The starting design is an antibody Fv modelled against a YukD-family type VII secretion protein from Gemella. Its heavy chain makes most of the contacts, spanning the target's strands and a helical face, with a smaller contribution from the light chain. All structures and binding outcomes here are computed predictions, and none has been measured.

Target sequence: MNTEYIDISLDFRKYIDKVVDIRVPNNMTVKELLKIIVESYGLPLEIKNPSIRVENFNVMLTGFSFLYSSQYVRNGSLLVVEKL

Starting design: VH: QVQLVESGGGVVRPGRSLRLSCAASGFKLSFFIMNWVRQAPGKGLEWVAYIEFDGKTKYYRDSVKGRFTISRDDSKNTLYLQMNSLRTEDTAVYYCARGLDLSPRYPKGQGVFDVWGLGTTVTVSS VL: DIVMTQSPLSLSVTPGEPASISCRSSQSLVNSKGFNLLDWYLQKPGHSPQLLIYLVSNRFSGVPDRFSGSGSGTEYTLKISRVEAEDVGVYYCMQNLQTSITFGQGTKLEIK

Predicted complex (target, then binder):
């Protein structure tokens, strides 16, 4: 399996008024991705058992899911943060 | 906590070599583009080199090409800068910096430098 | 390499007053997607640099709203609406249009 960079958006608006656009390798988990964003942006959020939903497809990923595990997580995806 | 700590700086004569290390904690280096940036005494910032997250694709400023080598050891979560054939103009504080591509519009994935190390001083003098 | 030129190189400001720093590039910083690849960093005395503004006008998290950025093409401006003592340091613009990134020479901000 080849690691790829993907361009994605994370929608935190359920919690704070922030949508984050980021380019990352797809060989990380959802939890790892969210930690990077919270730390890099200095967001006042605690991550426990996170989940995201891929908008327009209603596909849920848990914190342990790798980004590459879903065909719907690709360049241009909007990932809505449902739980932290 | 996310942190970068450089080491390996020192005082050396021209023509000698030094190896700088940058220990990362709180994140995996392999998830980011990692950079070296230097600052000569009383001068501004100067980008030196970066290594892409694959650990293989590397870029250097022209003045250090062939003399400096950036590398990464993922098992130690440590970034390196091997500096050979040092010159007096290489005298600087050397920072490692984590690249983050905010709003994926940046070429080559360098992004912005969101986490910086504390710096290590290299002095090249006779 | 793209040459980044800052002005002024030194700035002394009365607390509570505004400050403005200019950055000019030797060529356009607009990429093929229409984005201006210009960022701003602050280096406080005795500290490592820190990101302030990315892509011209976006404040990085934790950066006070008294900081704002503007500009396009070859001309960019960082403004501080009301300078505070903690704003002292050296401000750098940076271009990331080319693989070989470059910084401006820096603008030192001091309190009168």
């Amino acid at each position: 399996m080849n690691t790829e960079y993907i361009d994605i958006s994370l929608d935190f608006r359920k919690y704070i008024d922030k949508v984050v656009d980021i380019r990352v390798p797809n060989n990380m988990t959802v939890k790892e991705l969210l930690k990077i964003i919270v730390e890099s942006y200095g967001l006042p959020l605690e991550i426990k058992n996170p989940s995201i939903r891929v908008e327009n497809f209603n596909v849920m990923l848990t914190g342990f899911s790798f980004l590459y595990s879903s065909q719907y997580v690709r360049n241009g995806s909007l990932l809505v943060v449902e739980k932290l | 906590q996310v942190q970068l700590v450089e080491s390996g700086g020192g005082v050396v004569r021209p023509g000698r070599s030094l190896r700088l290390s940058c220990a990362a904690s709180g994140f995996k280096l392999s998830f980011f583009i990692m950079n070296w940036v230097r600052q000569a005494p009383g001068k501004g910032l100067e980008w030196v080199a970066y290594i892409e997250f694959d650990g293989k694709t590397k870029y250097y400023r022209d003045s250090v090409k062939g003399r400096f080598t950036i590398s990464r050891d993922d098992s130690k979560n440590t970034l390196y800068l091997q500096m050979n054939s040092l010159r007096t103009e290489d005298t600087a504080v050397y920072y490692c910096a984590r690249g983050l591509d905010l709003s994926p519009r940046y070429p080559k994935g360098q992004g912005v430098f969101d986490v910086w190390g504390l710096g290590t001083t290299v002095t090249v003098s006779s | 390499d793209i040459v980044m030129t800052q002005s002024p190189l030194s700035l002394s400001v009365t607390p509570g007053e505004p400050a403005s720093i200019s950055c000019r590039s030797s060529q356009s910083l607009v990429n093929s997607k229409g984005f201006n690849l210009l960022d701003w960093y602050l280096q406080k005395p005795g500290h490592s640099p820190q990101l302030l503004i990315y892509l011209v006008s976006n404040r990085f998290s934790g950066v006070p709203d008294r900081f704002s950025g503007s500009g396009s093409g070859t001309e960019y401006t960082l403004k501080i609406s009301r300078v505070e003592a903690e704003d002292v340091g050296v401000y750098y613009c940076m271009q990331n249009l080319q693989t070989s990134i470059t910084f401006g020479q820096g603008t030192k901000l001091e309190i009168k």

Residues are numbered sequentially along each chain, without an antibody numbering scheme. Heavy-chain CDR-H1 lies against the target helix around E32 and I36, while CDR-H2 reaches target T3, Y5 and P25. CDR-H3 runs along the target strand from D21 to R23 and also meets target S40 and Y41, where light-chain CDR-L2 joins it.

## Heavy-chain D101F

Is the heavy-chain D101F candidate an improvement over the starting design for binding the target? No, it is predicted to be on par.

In CDR-H3, D101 holds target R23 through a salt bridge, packing and a hydrogen bond between their backbones. Phenylalanine gives up both polar links and rests against target Y5 and R23. The added packing may offset the loss, and the starting design remains the current lead.

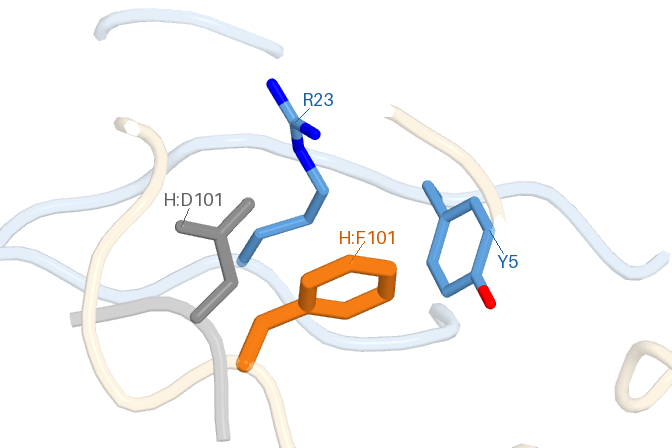
Heavy-chain D101F beside target Y5 and R23, with the old side chain in gray, the new one in orange and target residues in blue. Only one of the repeated predictions is pictured each time, with dashes for its possible hydrogen bonds; the description keeps to bonds found in a majority of the models.

## Heavy-chain F32L

Can you tell me whether heavy-chain F32L improves or worsens binding? It worsens predicted binding.

The ring of F32 in CDR-H1 sits against I36 on the target helix. Leucine is also hydrophobic, but may cover that spot less well than a broad, flat ring. The candidate has no reliable pose to confirm this, and F32 stays.

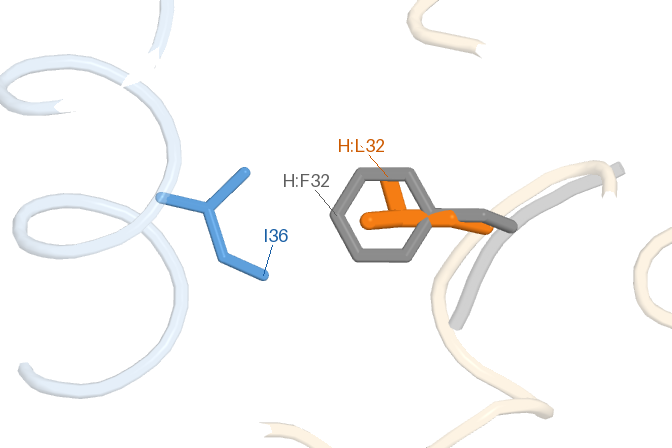
Heavy-chain F32L beside target I36.

## Heavy-chain F53Y

True or false: would heavy-chain F53Y boost affinity for the target? False; predicted affinity falls sharply.

F53 in CDR-H2 nestles among target T3, Y5 and P25. Tyrosine adds only a hydroxyl, which may lack room or a hydrogen-bond partner there. Its placement is uncertain, and the change is dropped.

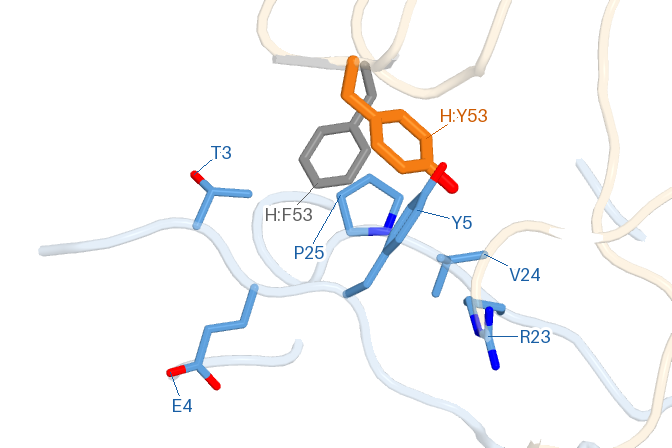
Heavy-chain F53Y laid onto the earlier design's pose, near target T3, Y5 and P25.

## Heavy-chain L100E

Is heavy-chain L100E an improvement over the current lead? No, it is predicted to be a large step backward.

L100 in CDR-H3 makes a hydrophobic contact with target I22. Glutamate would put a charge against that nonpolar side chain, probably shedding water with little in return. The model cannot place this candidate with confidence, and leucine is kept.

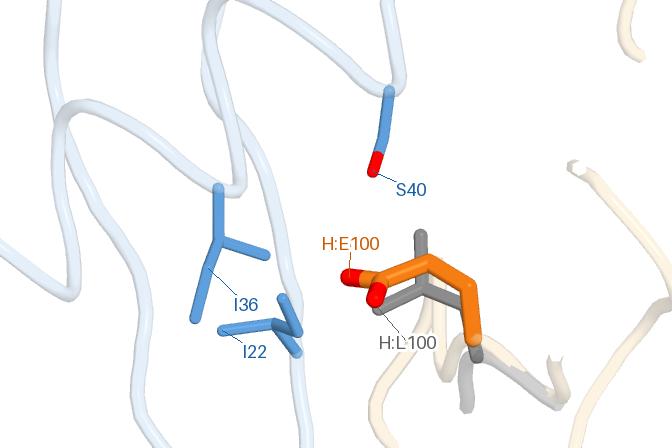
Heavy-chain L100E laid onto the earlier design's pose, with target I22, I36 and S40.

## Heavy-chain S30D/G109M

Does heavy-chain S30D/G109M improve or worsen binding? It greatly worsens modelled binding.

S30 in CDR-H1 only grazes target P25, and G109 in CDR-H3 is just within reach of target R23. Such faint contacts do not explain the loss, and no dependable pose emerges. The added charge, the added bulk or both could be responsible, and neither change is kept.

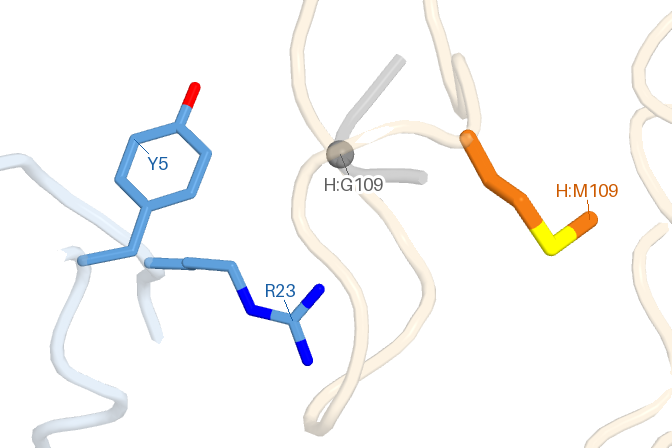
Heavy-chain G109M laid onto the earlier design's pose, with target Y5 and R23.

## Heavy-chain F31Y/F32V

True or false: would heavy-chain F31Y/F32V raise affinity? False; computed affinity drops steeply.

F31 spreads across target P25, N27, M28, E32 and I36, and its neighbour F32 shares the I36 contact. Making one ring more polar and replacing the other with a short branched side chain probably disrupts this CDR-H1 patch. The new arrangement is unresolved and the two effects cannot be separated. Both phenylalanines stay.

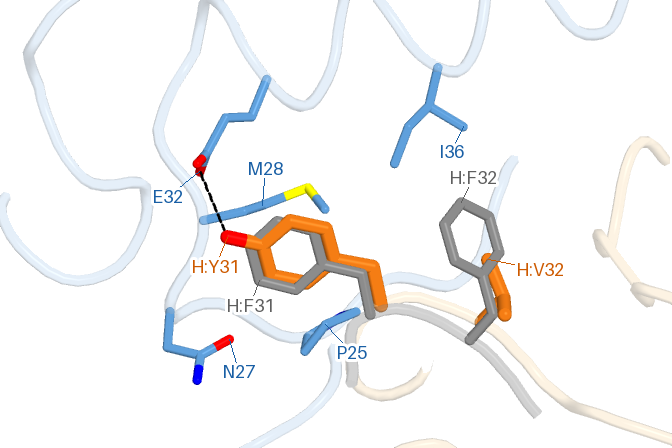
Heavy-chain F31Y/F32V with target P25, N27, M28, E32 and I36.

## Heavy-chain G109K

Is the heavy-chain G109K candidate better than the current lead? No, predicted binding takes a step backward.

Glycine scarcely reaches target R23, and the lysine candidate has no trustworthy pose. A long side chain may be hard to accommodate in this version of CDR-H3, but the contacts do not establish a cause. The lead is unchanged.

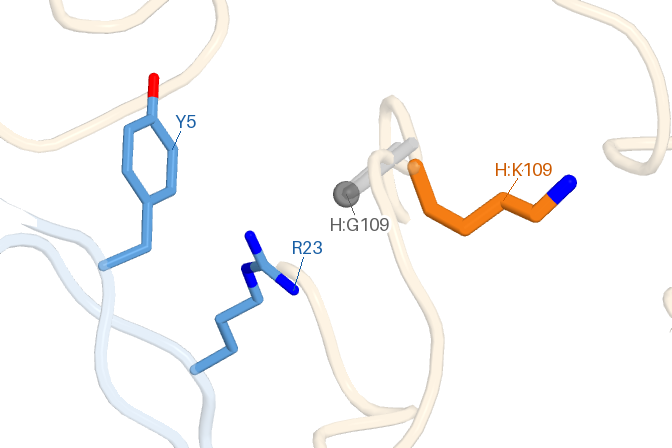
Heavy-chain G109K with target Y5 and R23.

## Heavy-chain Y106W

Can you tell me whether heavy-chain Y106W helps or hurts binding? Neither; it looks neutral in the prediction.

Y106 in CDR-H3 has a backbone hydrogen bond with target R23. Tryptophan lacks that bond and only brushes target D7 and N75. The even result suggests that this position contributes little to the interface, and the change is not carried forward.

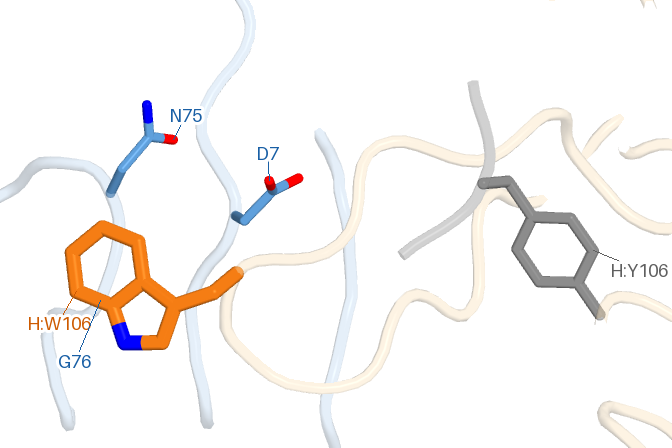
Heavy-chain Y106W with target D7, N75 and G76, the old binder laid onto the new pose.

## Light-chain F60A

True or false: would light-chain F60A boost affinity? False; affinity is expected to go down.

F60 in CDR-L2 leans on S40 in the target helix. Alanine removes the ring and probably leaves that surface uncovered, although the resulting pose is uncertain. The small light-chain footprint appears to matter, and F60 is retained.

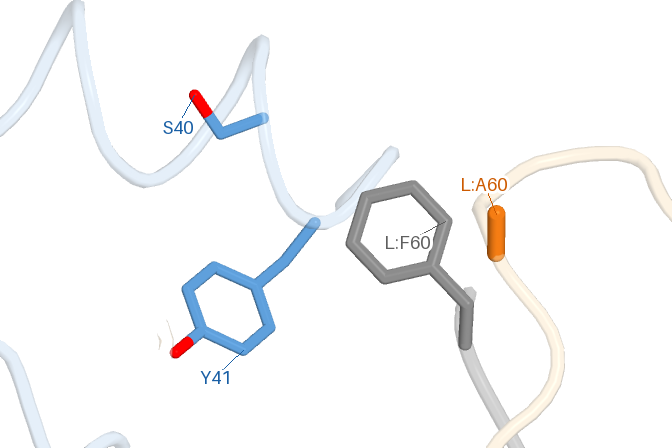
Light-chain F60A with target S40 and Y41.

## Heavy-chain L102F

Is heavy-chain L102F an improvement over the current lead? No, its modelled binding is on par.

Leucine and phenylalanine both rest against target Y41 from this CDR-H3 position, so either nonpolar shape seems to fit. Elsewhere, heavy-chain Y106 loses its backbone hydrogen bond with target R23. With no net gain, leucine stays.

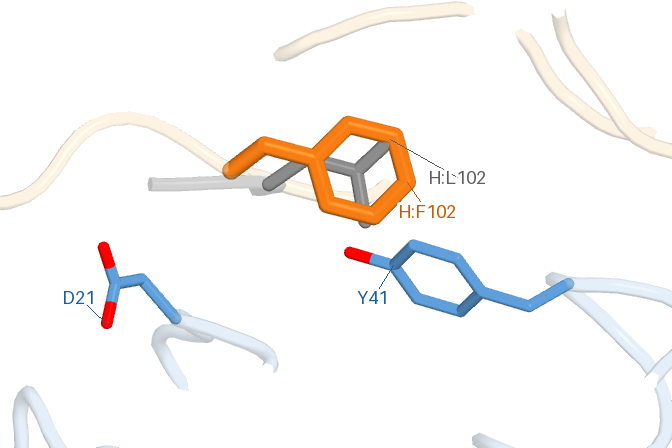
Heavy-chain L102F with target D21 and Y41.

## Heavy-chain S103V

Does heavy-chain S103V improve or worsen binding? Neither; it is predicted to be neutral.

Serine and valine each make only glancing contact with target D21, which may be why the polarity of this CDR-H3 residue matters little. The backbone hydrogen bond between heavy-chain Y106 and target R23 again disappears without an evident cost. The lead keeps serine.

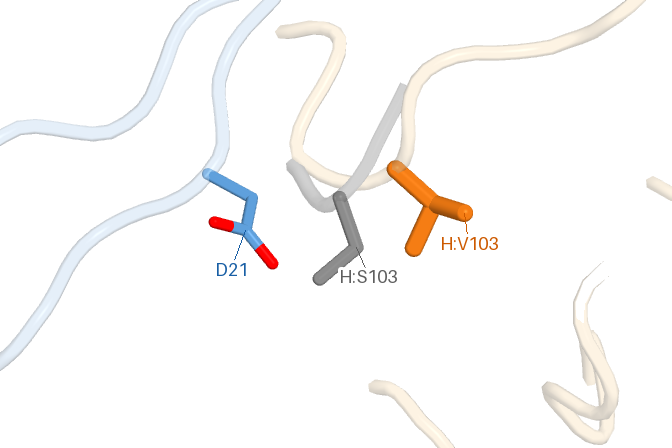
Heavy-chain S103V beside target D21.

## Heavy-chain G26R/F53L

True or false: would heavy-chain G26R/F53L increase affinity? False; predicted affinity is far lower.

G26 in CDR-H1 lies at the fringe of target E39. Arginine could in principle pair with that acid, but there is no reliable pose to show it. Leucine at heavy-chain 53 removes the ring that fits against target T3, Y5 and P25. A need for that exact shape would agree with the F53Y result, though either change could cause this loss. Both are discarded.

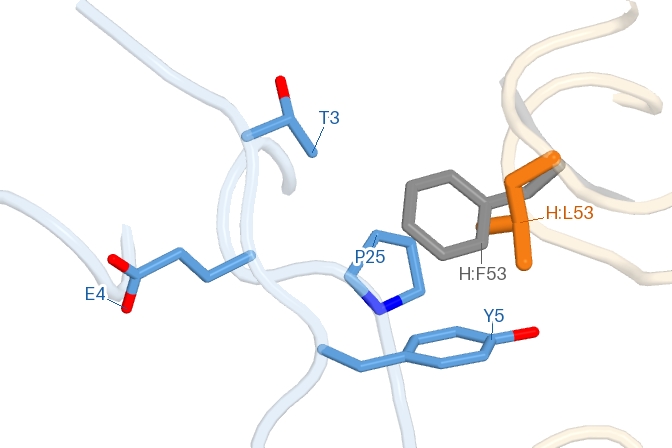
Heavy-chain F53L laid onto the earlier design's pose, with target T3, E4, Y5 and P25.

## Heavy-chain D114G

Is heavy-chain D114G an improvement over the current lead? Yes, it is a predicted improvement.

D114, at the base of CDR-H3, hydrogen-bonds to target S40, whereas glycine makes no lasting target contact. Heavy-chain R98 trades its own hydrogen bond to target S40 for a salt bridge with target E39. Removing a nearby acid plausibly frees the arginine for that pairing. Heavy-chain F53 also gains contact with target E4, while light-chain S61 loses its hydrogen bond and packing with target Y41. This candidate becomes the current lead.

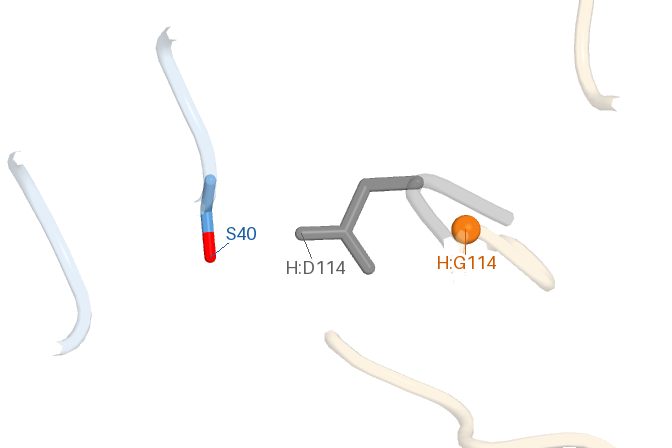
Heavy-chain D114G beside target S40.

## Heavy-chain I33D/G114L

Can you tell me whether heavy-chain I33D/G114L improves or worsens binding? It improves computed binding.

In CDR-H1, I33 simply lies against target Y5, while aspartate forms a hydrogen bond with it, a natural pairing for a carboxylate and a tyrosine. Leucine at heavy-chain 114 adds packing against target S40 without restoring the negative charge. Heavy-chain S30 gains a backbone hydrogen bond with target N27, and light-chain S61 regains its bond to the backbone of target Y41. Neither change can be credited alone, and both pass into the new lead.

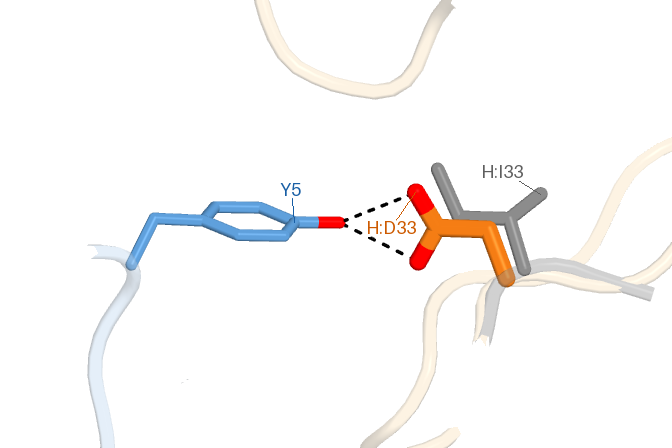
Heavy-chain I33D beside target Y5.

## Heavy-chain G109R

True or false: would heavy-chain G109R boost affinity? True; predicted affinity rises by a large margin.

Direct contacts do not explain it, since glycine only skims target Y5 and arginine only skims target R23. Elsewhere, heavy-chain F53 gains packing with target N27, as does heavy-chain K108 with target R23. Heavy-chain L102 loses a backbone hydrogen bond with target Y41, and heavy-chain L114 no longer rests on target S40.

Arginine may therefore act by shifting how CDR-H3 sits. Lysine fares worse than glycine in the starting design, so the benefit could depend on arginine's shape or on the changes at heavy-chain 33 and 114. G109R joins the current lead.

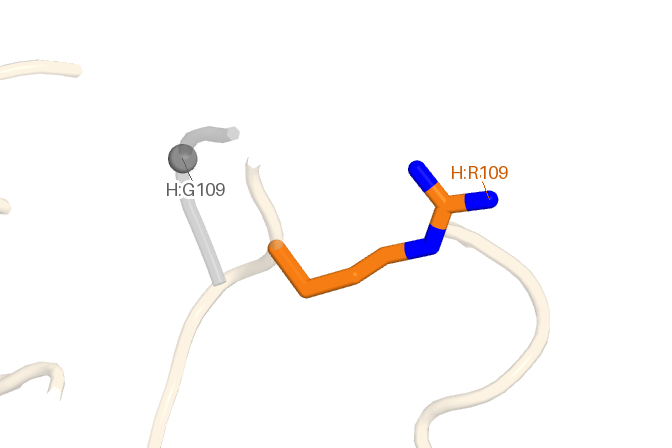
Heavy-chain G109R, the old binder laid onto the new pose, with no target residue close enough to be drawn.

## Heavy-chain R98Y

Is heavy-chain R98Y an improvement over the current lead? No, it is modelled as a major step backward.

In the current lead, R98 in CDR-H3 makes both a salt bridge with target E39 and a hydrogen bond to target S40. Uncharged tyrosine keeps only the hydrogen bond. Heavy-chain D33 also loses its hold on target Y5, and heavy-chain S30 its bond with target N27.

New backbone hydrogen bonds link heavy-chain V2 to target E39 and heavy-chain F31 to target Y5, and heavy-chain F27 meets target I36. These apparently cannot replace the charge pair and the other lost contacts, so arginine stays.

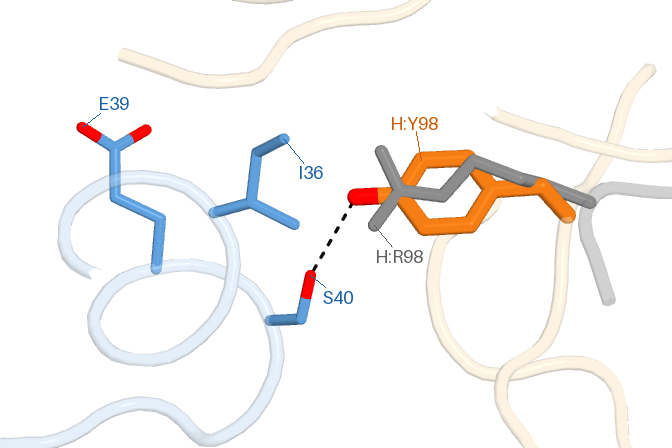
Heavy-chain R98Y with target I36, E39 and S40.

## Heavy-chain L102Y

Does heavy-chain L102Y improve or worsen binding? It is predicted to worsen it severely.

L102 sits against target Y41, and the tyrosine candidate yields no settled pose. Because phenylalanine is tolerated here in the starting design, the hydroxyl is a plausible cause, although the current lead may also leave less room for a ring. Leucine is kept.

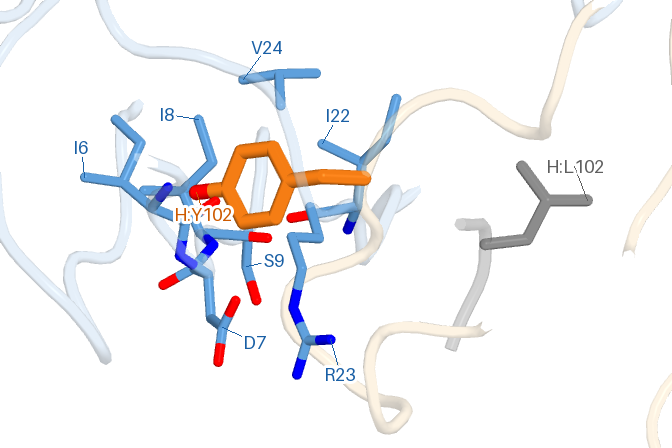
Heavy-chain L102Y laid onto the earlier design's pose, near target residues including D7, I8, I22 and R23.

## Heavy-chain Y50G/R105L

True or false: would heavy-chain Y50G/R105L raise affinity? False; expected affinity goes down a long way.

Y50 in CDR-H2 hardly reaches target Y5. R105 in CDR-H3, which pairs with target D21 in the starting design, now only grazes target R23. Neither replacement keeps a stable target contact, but such small losses do not account for the result. Either original residue might support the shape of the binding loops, and both stay.

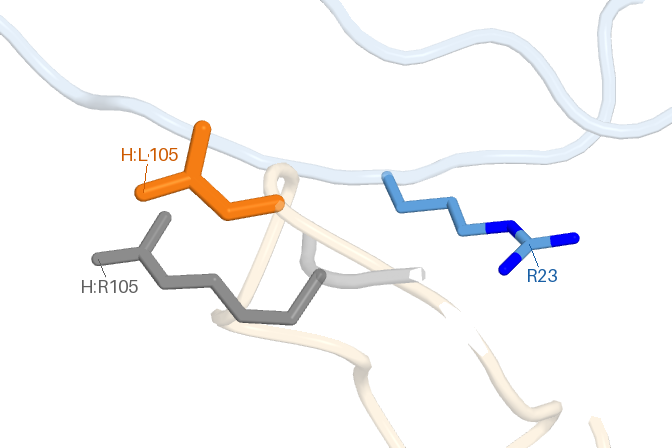
Heavy-chain R105L beside target R23.

## The overall lead

Which candidate comes out best? The one carrying heavy-chain I33D/G109R/D114L, which has a confidently modelled interface and is predicted to bind far better than the starting design.

Final design: VH: QVQLVESGGGVVRPGRSLRLSCAASGFKLSFFDMNWVRQAPGKGLEWVAYIEFDGKTKYYRDSVKGRFTISRDDSKNTLYLQMNSLRTEDTAVYYCARGLDLSPRYPKRQGVFLVWGLGTTVTVSS VL: DIVMTQSPLSLSVTPGEPASISCRSSQSLVNSKGFNLLDWYLQKPGHSPQLLIYLVSNRFSGVPDRFSGSGSGTEYTLKISRVEAEDVGVYYCMQNLQTSITFGQGTKLEIK

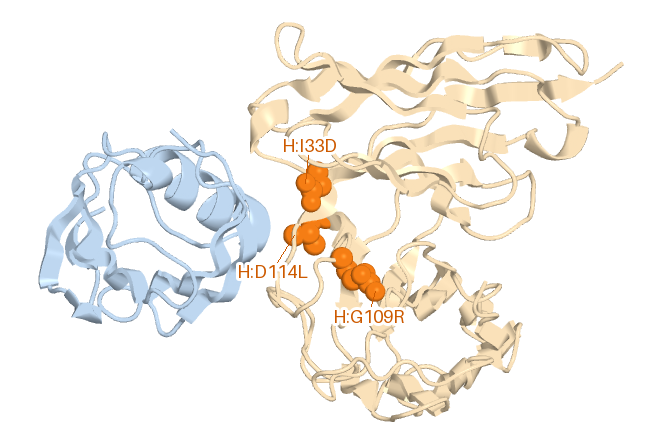
The whole final complex, with the target in pale blue, the binder in pale orange and the side chains of heavy-chain I33D/G109R/D114L as orange spheres.

## What does this target want from a binder?

The predictions favor nonpolar packing across the site. Heavy-chain F31 and F32 cover the area around target I36, and heavy-chain F53 fits among target T3, Y5, P25 and N27. Heavy-chain L100 meets target I22, while heavy-chain L102 and light-chain F60 rest against target Y41. Heavy-chain P104 lies across target D7 and D21 to R23, though no candidate tests it.

Around that packing, they favor arginine at heavy-chain 98 to pair with target E39, and an uncharged residue at heavy-chain 114. Aspartate at heavy-chain 33, bonded to target Y5, is favored together with leucine at 114. In that setting, arginine at heavy-chain 109 gives a large predicted gain, apparently indirectly. Heavy-chain 101, 103 and 106 each tolerate the one substitution tried.

The predictions argue against adding a hydroxyl at heavy-chain 53 or 102, placing an acid at heavy-chain 100, or removing the ring at heavy-chain 32 or light-chain 60. They also call for care at the edge of the interface, where residues with little target contact can shift predicted binding greatly in either direction.